The starting design is an 84-residue minibinder modelled with a helix and neighboring strands against a mostly β-stranded face of its target, a CBM-cenC domain-containing protein from Chengkuizengella. All structures and binding effects here come from computed models, not measurements.

Target: MKYNYIKKRDYSFTGREILKSRNDLTNWRYWCTDSKVETNVETTPMGDVLEVTKVTPRRLNSILFQNIKMNPKNKKLKFSIWLKADRPHIATIKIQTMNSSESNTSDSIKVTNEWSYYKVTNKFLKDNEVITVVLWPGGFNGTSDAVYAWGASLVQI

Starting design: MVDPNAKATQKKSGKDGEKTYSLLAAKDKDGKILLEKPAELYINEKKKEFSIKIKNATEKEREIANAAATNLAIQMEAKKDAKQ

Modelled complex:
């Protein structure tokens, strides 16, 4: 493994963590709930502790998300997460306001069998009451192939 | 990637928290129309499920409609959280 502390520290030194649950996505909210979500199934991208959540989508529109009560006005926020999959496929992540009046969605991210870091950033200009971060483990076109997730993060930058 | 905003009009409340919405035109953040075909959304807030019926949809049209339905479902949950 060619992973080193500097790379990990660069990603973790981004400000105060806003998410309530970063690694255990069984504590996230689900819609189209046939997705199977299992925590502690694999070691982290660092290879240390069992802290990875496996998400197996059951339908095209399966989503996992967190709603955070906060006013994002005049803030630039970054949602990021580590992902991999047993079989390469398309997933999607998003950051949005309550009614999606301000949002940014990742392009179709190609999750492979190697851990990679994905992010989406948005500068919010208007008052709102809730920020939502979203994972579509099969993207909008869907798949039943699982993704593995670790280190979800929402920070102001 | 498309991130549509869509207006949905509730048509009917059903059993067990099921609601039917007519999905009006889905638009992007700049008001550009992304989906002109009518669609019906079936949303069950209690079961946390939704589905879409859209006639003769292309893959892209279905993708857009699913994104719009997802945004509506998230908005419903977010409104509850804001009140608490």
């Amino acid at each position: 493994m060619k992973y080193n502390y500097i790379k990990k520290r660069d990603y973790s030194f981004t400000g105060r963590e806003i998410l309530k649950s970063r690694n255990d996505l069984t504590n996230w909210r689900y819609w189209c709930t046939d997705s199977k979500v299992e925590t502690n199934v694999e070691t982290t991208p660092m290879g240390d502790v069992l802290e990875v959540t496996k998400v197996t989508p059951r339908r095209l529109n399966s989503i996992l998300f967190q709603n955070i009560k906060m006013n994002p006005k005049n803030k630039k926020l970054k949602f990021s997460i580590w992902l991999k999959a047993d079989r390469p496929h398309i997933a999607t992540i998003k950051i949005q306001t309550m009614n999606s009046s301000e949002s940014n969605t990742s392009d179709s991210i190609k999750v492979t069998n190697e851990w990679s870091y994905y992010k989406v950033t948005n500068k919010f200009l208007k008052d709102n009451e809730v920020i939502t971060v979203v994972l579509w483990p099969g993207g909008f076109n869907g798949t039943s192939d699982a993704v593995y997730a670790w280190g979800a993060s929402l920070v102001q930058i | 990637m498309v991130d549509p905003n869509a207006k949905a009009t509730q048509k009917k409340s059903g059993k067990d928290g099921e609601k039917t919405y007519s999905l009006l035109a889905a638009k992007d953040k700049d008001g550009k129309i992304l989906l002109e075909k009518p669609a019906e959304l079936y949303i069950n807030e209690k079961k946390k499920e939704f589905s879409i019926k859209i006639k003769n949809a292309t893959e892209k049209e279905r993708e857009i409609a699913n994104a719009a339905a997802t945004n509506l479902a998230i908005q419903m949950e977010a409104k509850k959280d804001a009140k608490q």

Binder Ile43, Lys48, Phe50, Ala73 and Glu77 surround target Trp31, while binder Thr70 and Ile74 cover a largely hydrophobic patch. Binder Glu77 and Asp81 form salt bridges with target Arg29, as binder Asp3 does with target Lys94.

## Step 1

Q: What do the binder edits Phe50→Ile, Asn71→Tyr and Lys79→Pro do?

A: They reduce predicted binding. Binder Phe50 originally rests against target Trp31, Cys32 and Asn61. Losing its ring or putting proline in the helix could hurt, but there is no reliable pose to check.

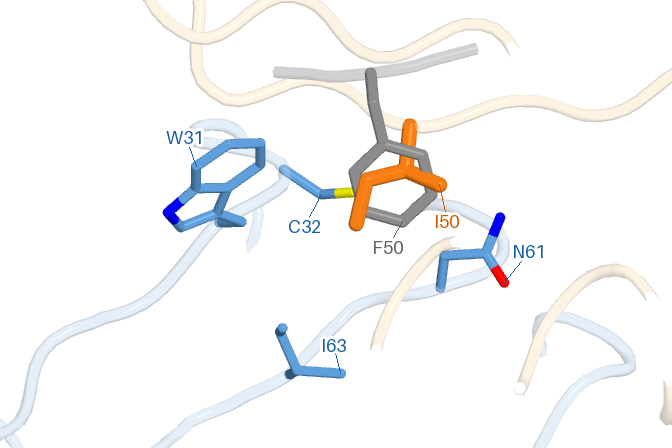
Phe50→Ile near target Trp31, Cys32 and Asn61, with the old side chain gray, the new orange and target residues blue. Dashes in these pictures mark polar contacts in a single prediction; the description keeps to bonds found in a majority of the models.

## Step 2

Q: How do Arg62→Val, Ile74→Ala and Gln75→Gly fare?

A: They score far below the running best, and the binder cannot be placed confidently. Trimming positions 74 and 75 may sacrifice packing against target Phe65, Thr132 and Met98, and glycine can loosen a helix.

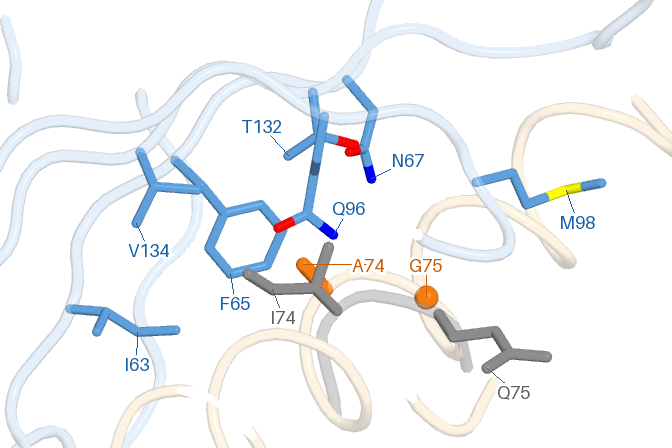
Ile74→Ala and Gln75→Gly near target Phe65, Met98 and Thr132.

## Step 3

Q: What about Glu49→Met?

A: Predicted binding is essentially unchanged. Methionine removes a like charge near target Asp34 and meets target Cys32 and Arg59, while binder Gln75 loses contact with target Met98.

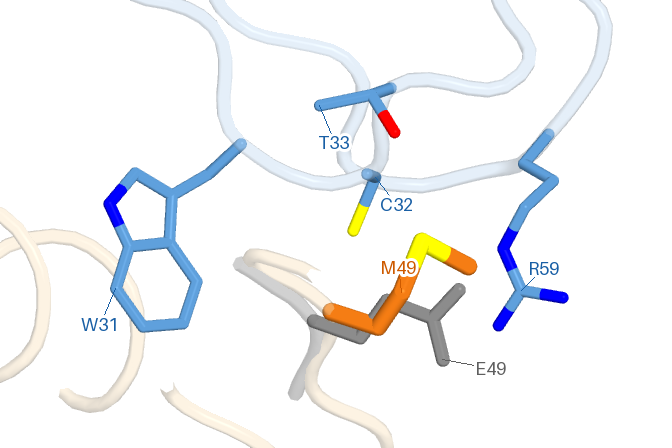
Glu49→Met near target Cys32 and Arg59.

## Step 4

Q: What does Ile43→Val do?

A: It scores level with the running best. The shorter strand residue still reaches target Trp31, so the extra carbon appears dispensable.

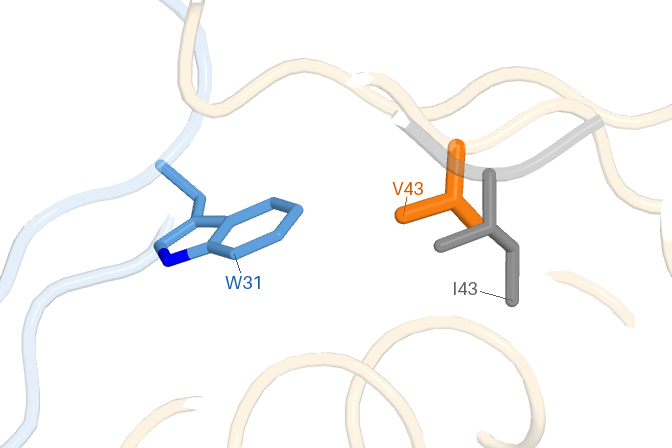
Ile43→Val beside target Trp31.

## Step 5

Q: How does Asp81→Gly compare?

A: The calculation disfavors it. The helix loses a salt bridge to target Arg29, and binder Gln75 leaves target Met98. The missing charge pair is a likely cause, though glycine's flexibility may contribute.

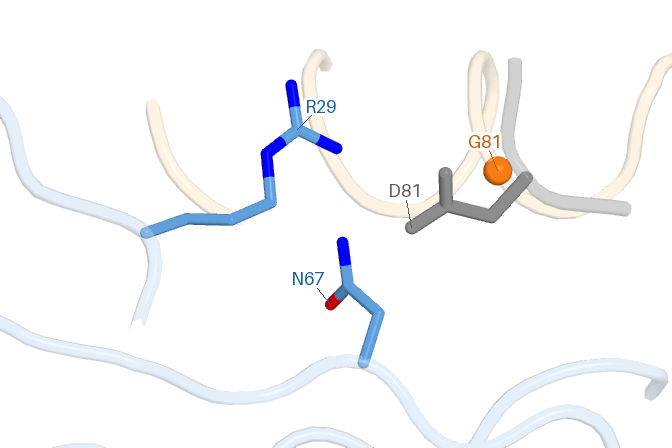
Asp81→Gly near target Arg29 and Asn67.

## Step 6

Q: What follows from Glu45→Leu?

A: Predicted binding stays about the same. This loop position now lies against target Trp31 and binder Ala82 meets target Met98, but binder Ile74 leaves target Phe65, perhaps offsetting those gains.

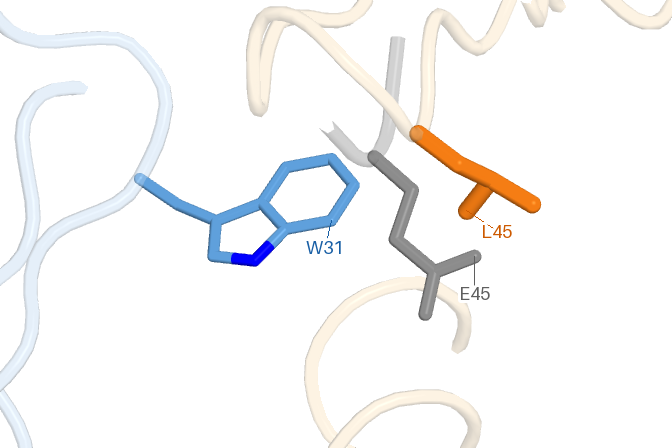
Glu45→Leu beside target Trp31.

## Step 7

Q: What about Met1→Tyr, Glu77→Phe and Gln84→Asp?

A: Together they reduce predicted binding. Position 1 keeps its contacts and 84 still has no steady partner. Suspicion falls on binder Phe77, which touches target Arg29 and Trp31 but loses glutamate's salt bridge and hydrogen bond to them.

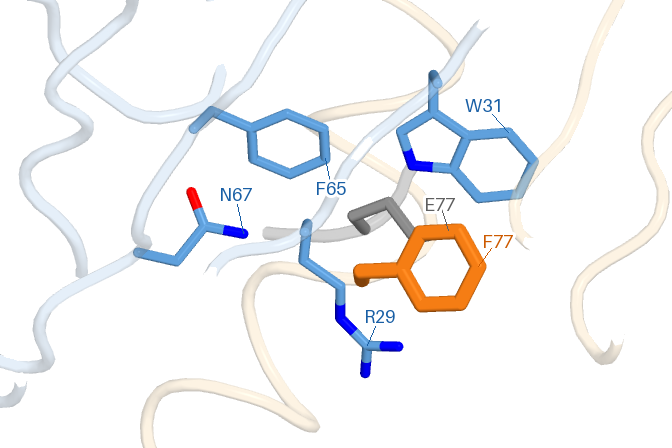
Glu77→Phe near target Arg29, Trp31 and Phe65.

## Step 8

Q: How do Asp3→Ser, Gln75→Tyr and Asp81→Asn fare?

A: They score below the running best, with an uncertain pose. Removing the charges paired with target Lys94 and Arg29 plausibly hurts, though tyrosine's effect cannot be separated.

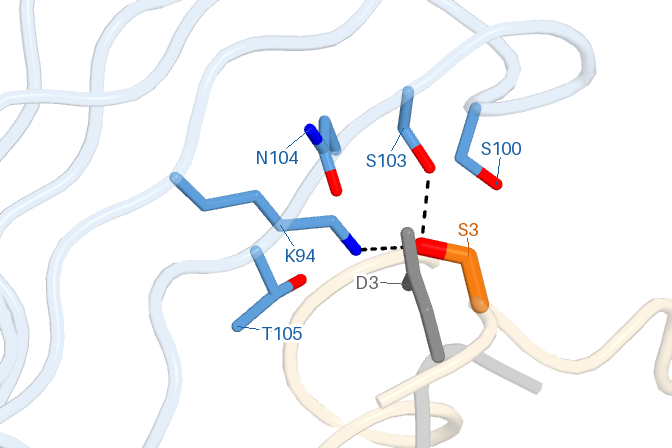
Asp3→Ser near target Lys94 and Ser103.

## Step 9

Q: What do Phe50→Pro, Glu63→His and Thr70→Ala do?

A: They leave predicted binding about unchanged. Binder Pro50 still meets target Trp31 and binder Ala70 target Trp136, but other packing and a backbone hydrogen bond disappear. Relief of repulsion between binder Glu49 and target Asp34 may compensate.

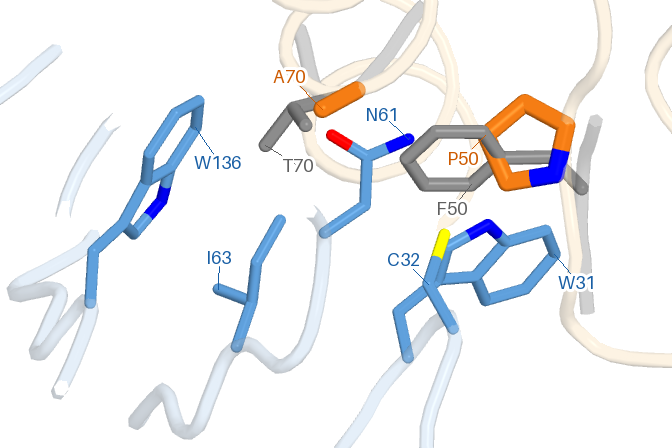
Phe50→Pro and Thr70→Ala near target Trp31, Asn61 and Trp136.

## Step 10

Q: How do Phe50→Val, Ala73→Trp and Ala78→Tyr compare?

A: They are strongly disfavored by the calculation. The original alanines face target Trp31 and Met98, so large rings may crowd the interface, although no dependable pose confirms this.

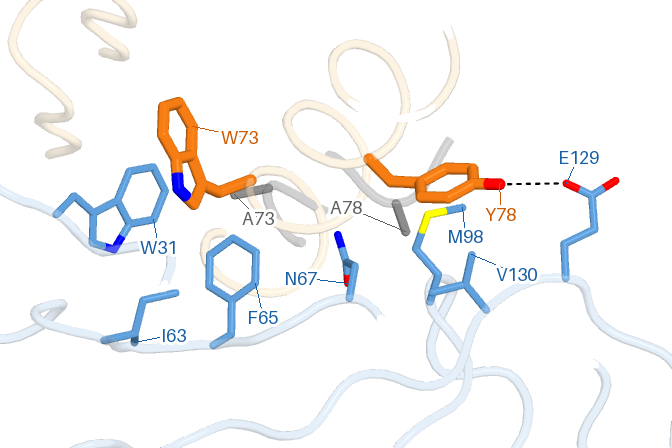
Ala78→Tyr and Ala73→Trp near target Trp31, Phe65 and Met98.

## Step 11

Q: What about Asn5→Gln, Thr70→Asn and Ala78→Phe?

A: Predicted binding is reduced. Position 5 remains peripheral, and binder Phe78 adds contact with target Val130. However, position 70 loses target Trp136 and binder Gln75 loses target Met98, which may outweigh that addition.

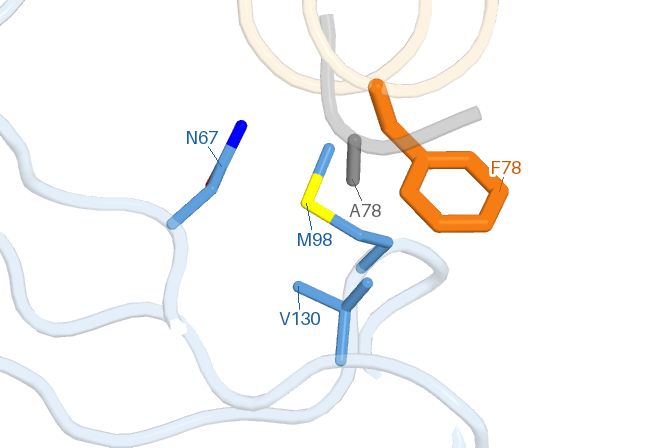
Ala78→Phe near target Met98 and Val130.

## Step 12

Q: What does Thr70→Arg do?

A: It improves predicted binding and replaces the starting design as the running best. Arginine's long hydrocarbon stem can preserve packing, and target Ile63 and Trp136 remain its partners. The benefit may lie nearby: binder Asn66 and Ala82 gain contacts with target Asn61 and Met98, and binder Glu49 no longer sits close to target Asp34.

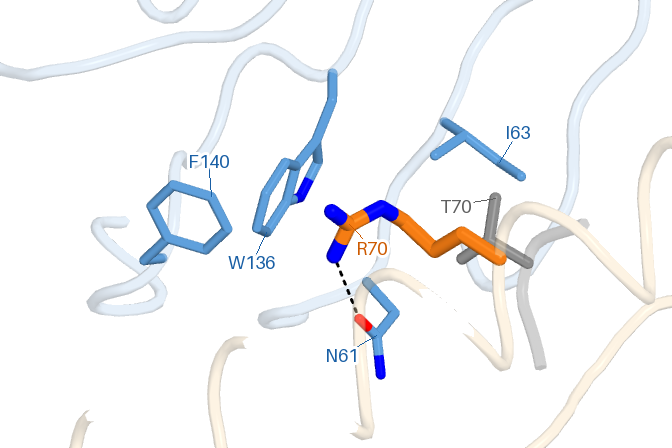
Thr70→Arg near target Asn61, Ile63 and Trp136.

## Step 13

Q: With binder Arg70 in place, how does Ala73→Phe fare?

A: It scores far below the running best. The ring keeps target Trp31 and adds target Ile63 and Phe65, but despite other gains, binder Phe50, Glu63 and Asn66 lose interactions with target Cys32, Phe140 and Asn61, respectively. Its bulk may shift how the binder sits.

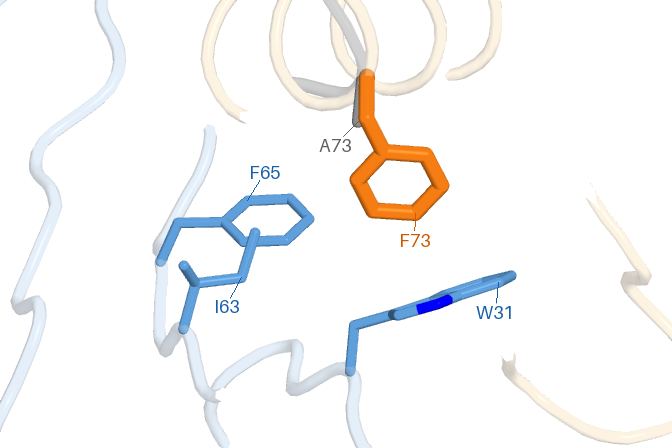
Ala73→Phe near target Trp31, Ile63 and Phe65.

## Step 14

Q: What follows from Lys48→Gly, Ala78→Glu and Asp81→Gly?

A: Predicted binding is greatly reduced, and no trustworthy pose emerges. The glycines remove side chains that engage target Trp31, Arg29 and Asn67, while glutamate puts charge where alanine meets hydrophobic target Met98 and Val130. Each could contribute.

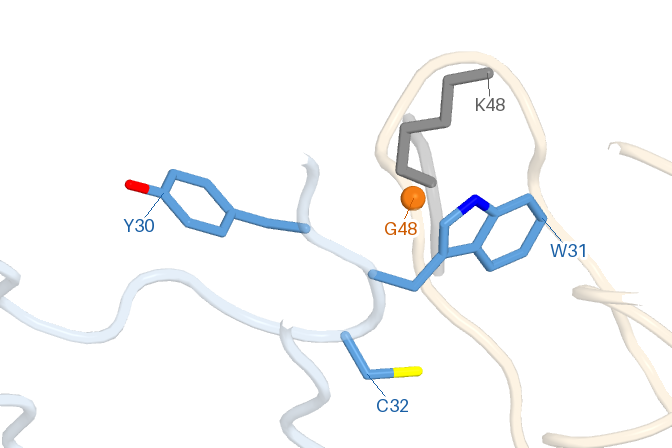
Lys48→Gly, laid onto the earlier design's pose, near target Tyr30, Trp31 and Cys32.

## Step 15

Q: How do Glu63→Leu, Ala73→Leu and Gln75→Glu compare?

A: They score far above the running best, and all three are carried forward. Position 63 trades target Phe140 for Asn141, position 73 keeps target Trp31, and position 75 now only grazes target Met98.

Elsewhere, binder Glu45, Lys47 and Lys48 gain contacts with target Trp31, Arg58 and Tyr30, respectively, while binder Glu77 leaves target Trp31 and binder Ile74 leaves target Gln96. This suggests a better overall seating, for which no single edit can be credited.

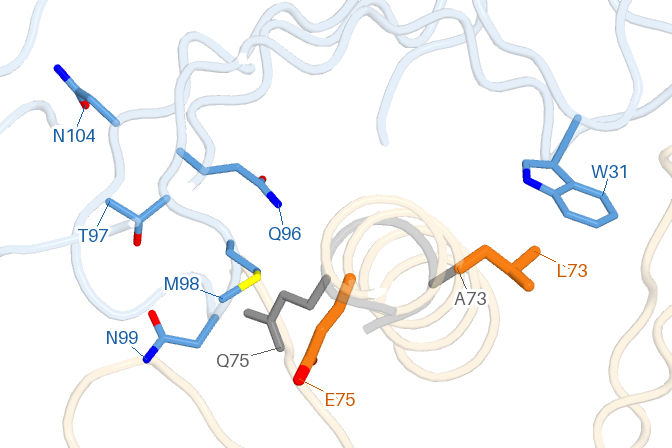
Gln75→Glu and Ala73→Leu near target Trp31, Met98 and Asn99.

## Step 16

Q: What about Glu45→Gln?

A: Predicted binding is about unchanged, so glutamate stays. Both residues lie against target Trp31, suggesting that charge matters little here. Surrounding contacts shift, including losses at target Arg58 and a gain at target Met98.

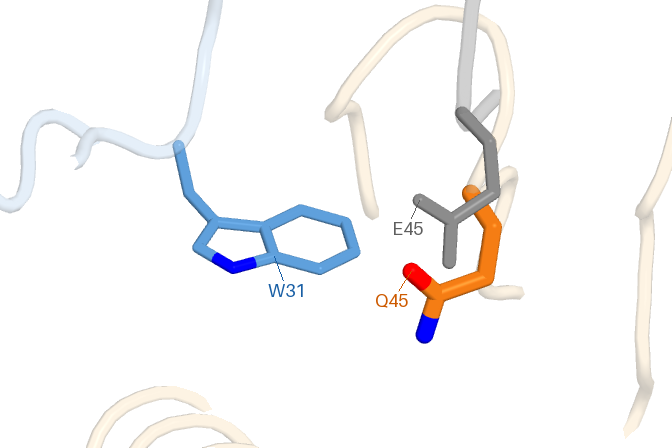
Glu45→Gln beside target Trp31.

## Step 17

Q: What do Glu49→Lys, Leu73→Phe and Glu75→Ala do?

A: The calculation strongly disfavors them. In the running best, binder Glu49 forms salt bridges with target Arg58 and Arg59; lysine replaces these with a like charge near Arg59. Phenylalanine at 73, already disfavored alone, is another likely cause. Position 75 stays marginal.

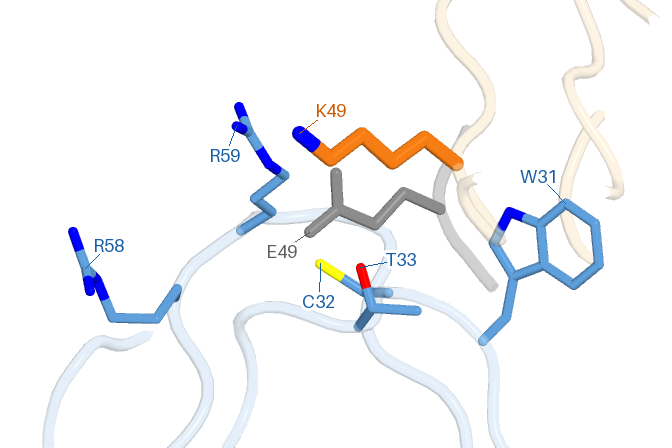
Glu49→Lys near target Arg58 and Arg59.

## The resulting design

The overall best comes from step 15. It carries Glu63→Leu, Thr70→Arg, Ala73→Leu and Gln75→Glu, scores far above the start and has a confidently predicted interface.

Final design: MVDPNAKATQKKSGKDGEKTYSLLAAKDKDGKILLEKPAELYINEKKKEFSIKIKNATEKERLIANAAARNLLIEMEAKKDAKQ

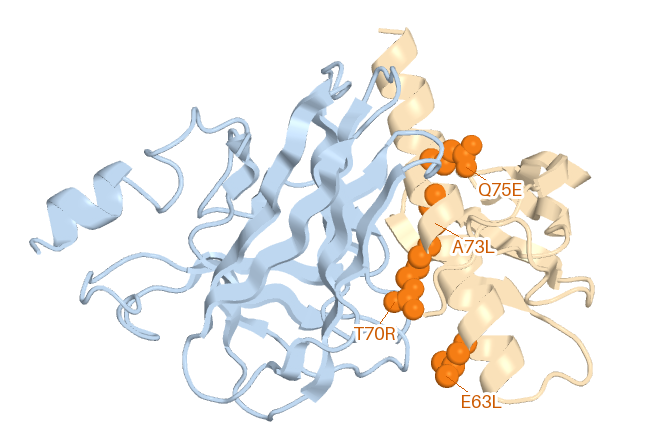
The whole final complex, with the target pale blue, the binder pale orange and side chains that differ from the start as orange spheres.

The predictions favor a binder that surrounds target Trp31, here with Ile43, Glu45, Lys48, Phe50 and Leu73. Positions 43 and 45 tolerate substitution, as does 50 in one combination. Position 73 accommodates alanine or leucine, but every design with an aromatic ring there scores far lower.

Along the helix, the calculation favors binder Arg70, which in the final model lies across target Ile63 and Trp136 and hydrogen-bonds to the backbone of target Leu60, Gly139 and Phe140. Hydrophobic Ile74 and small Ala78 of the binder look worth keeping, though neither is tested alone.

Around this core, the predictions favor acidic binder residues facing basic target ones: Glu77 and Asp81 with Arg29, Asp3 with Lys94, and, in the final pose, Glu49 with Arg58 and Arg59. Only Asp81 is supported by a single edit. The calculations argue against removing or reversing these charges, putting glycine or proline in the helix, and adding bulky rings at 73 or 78.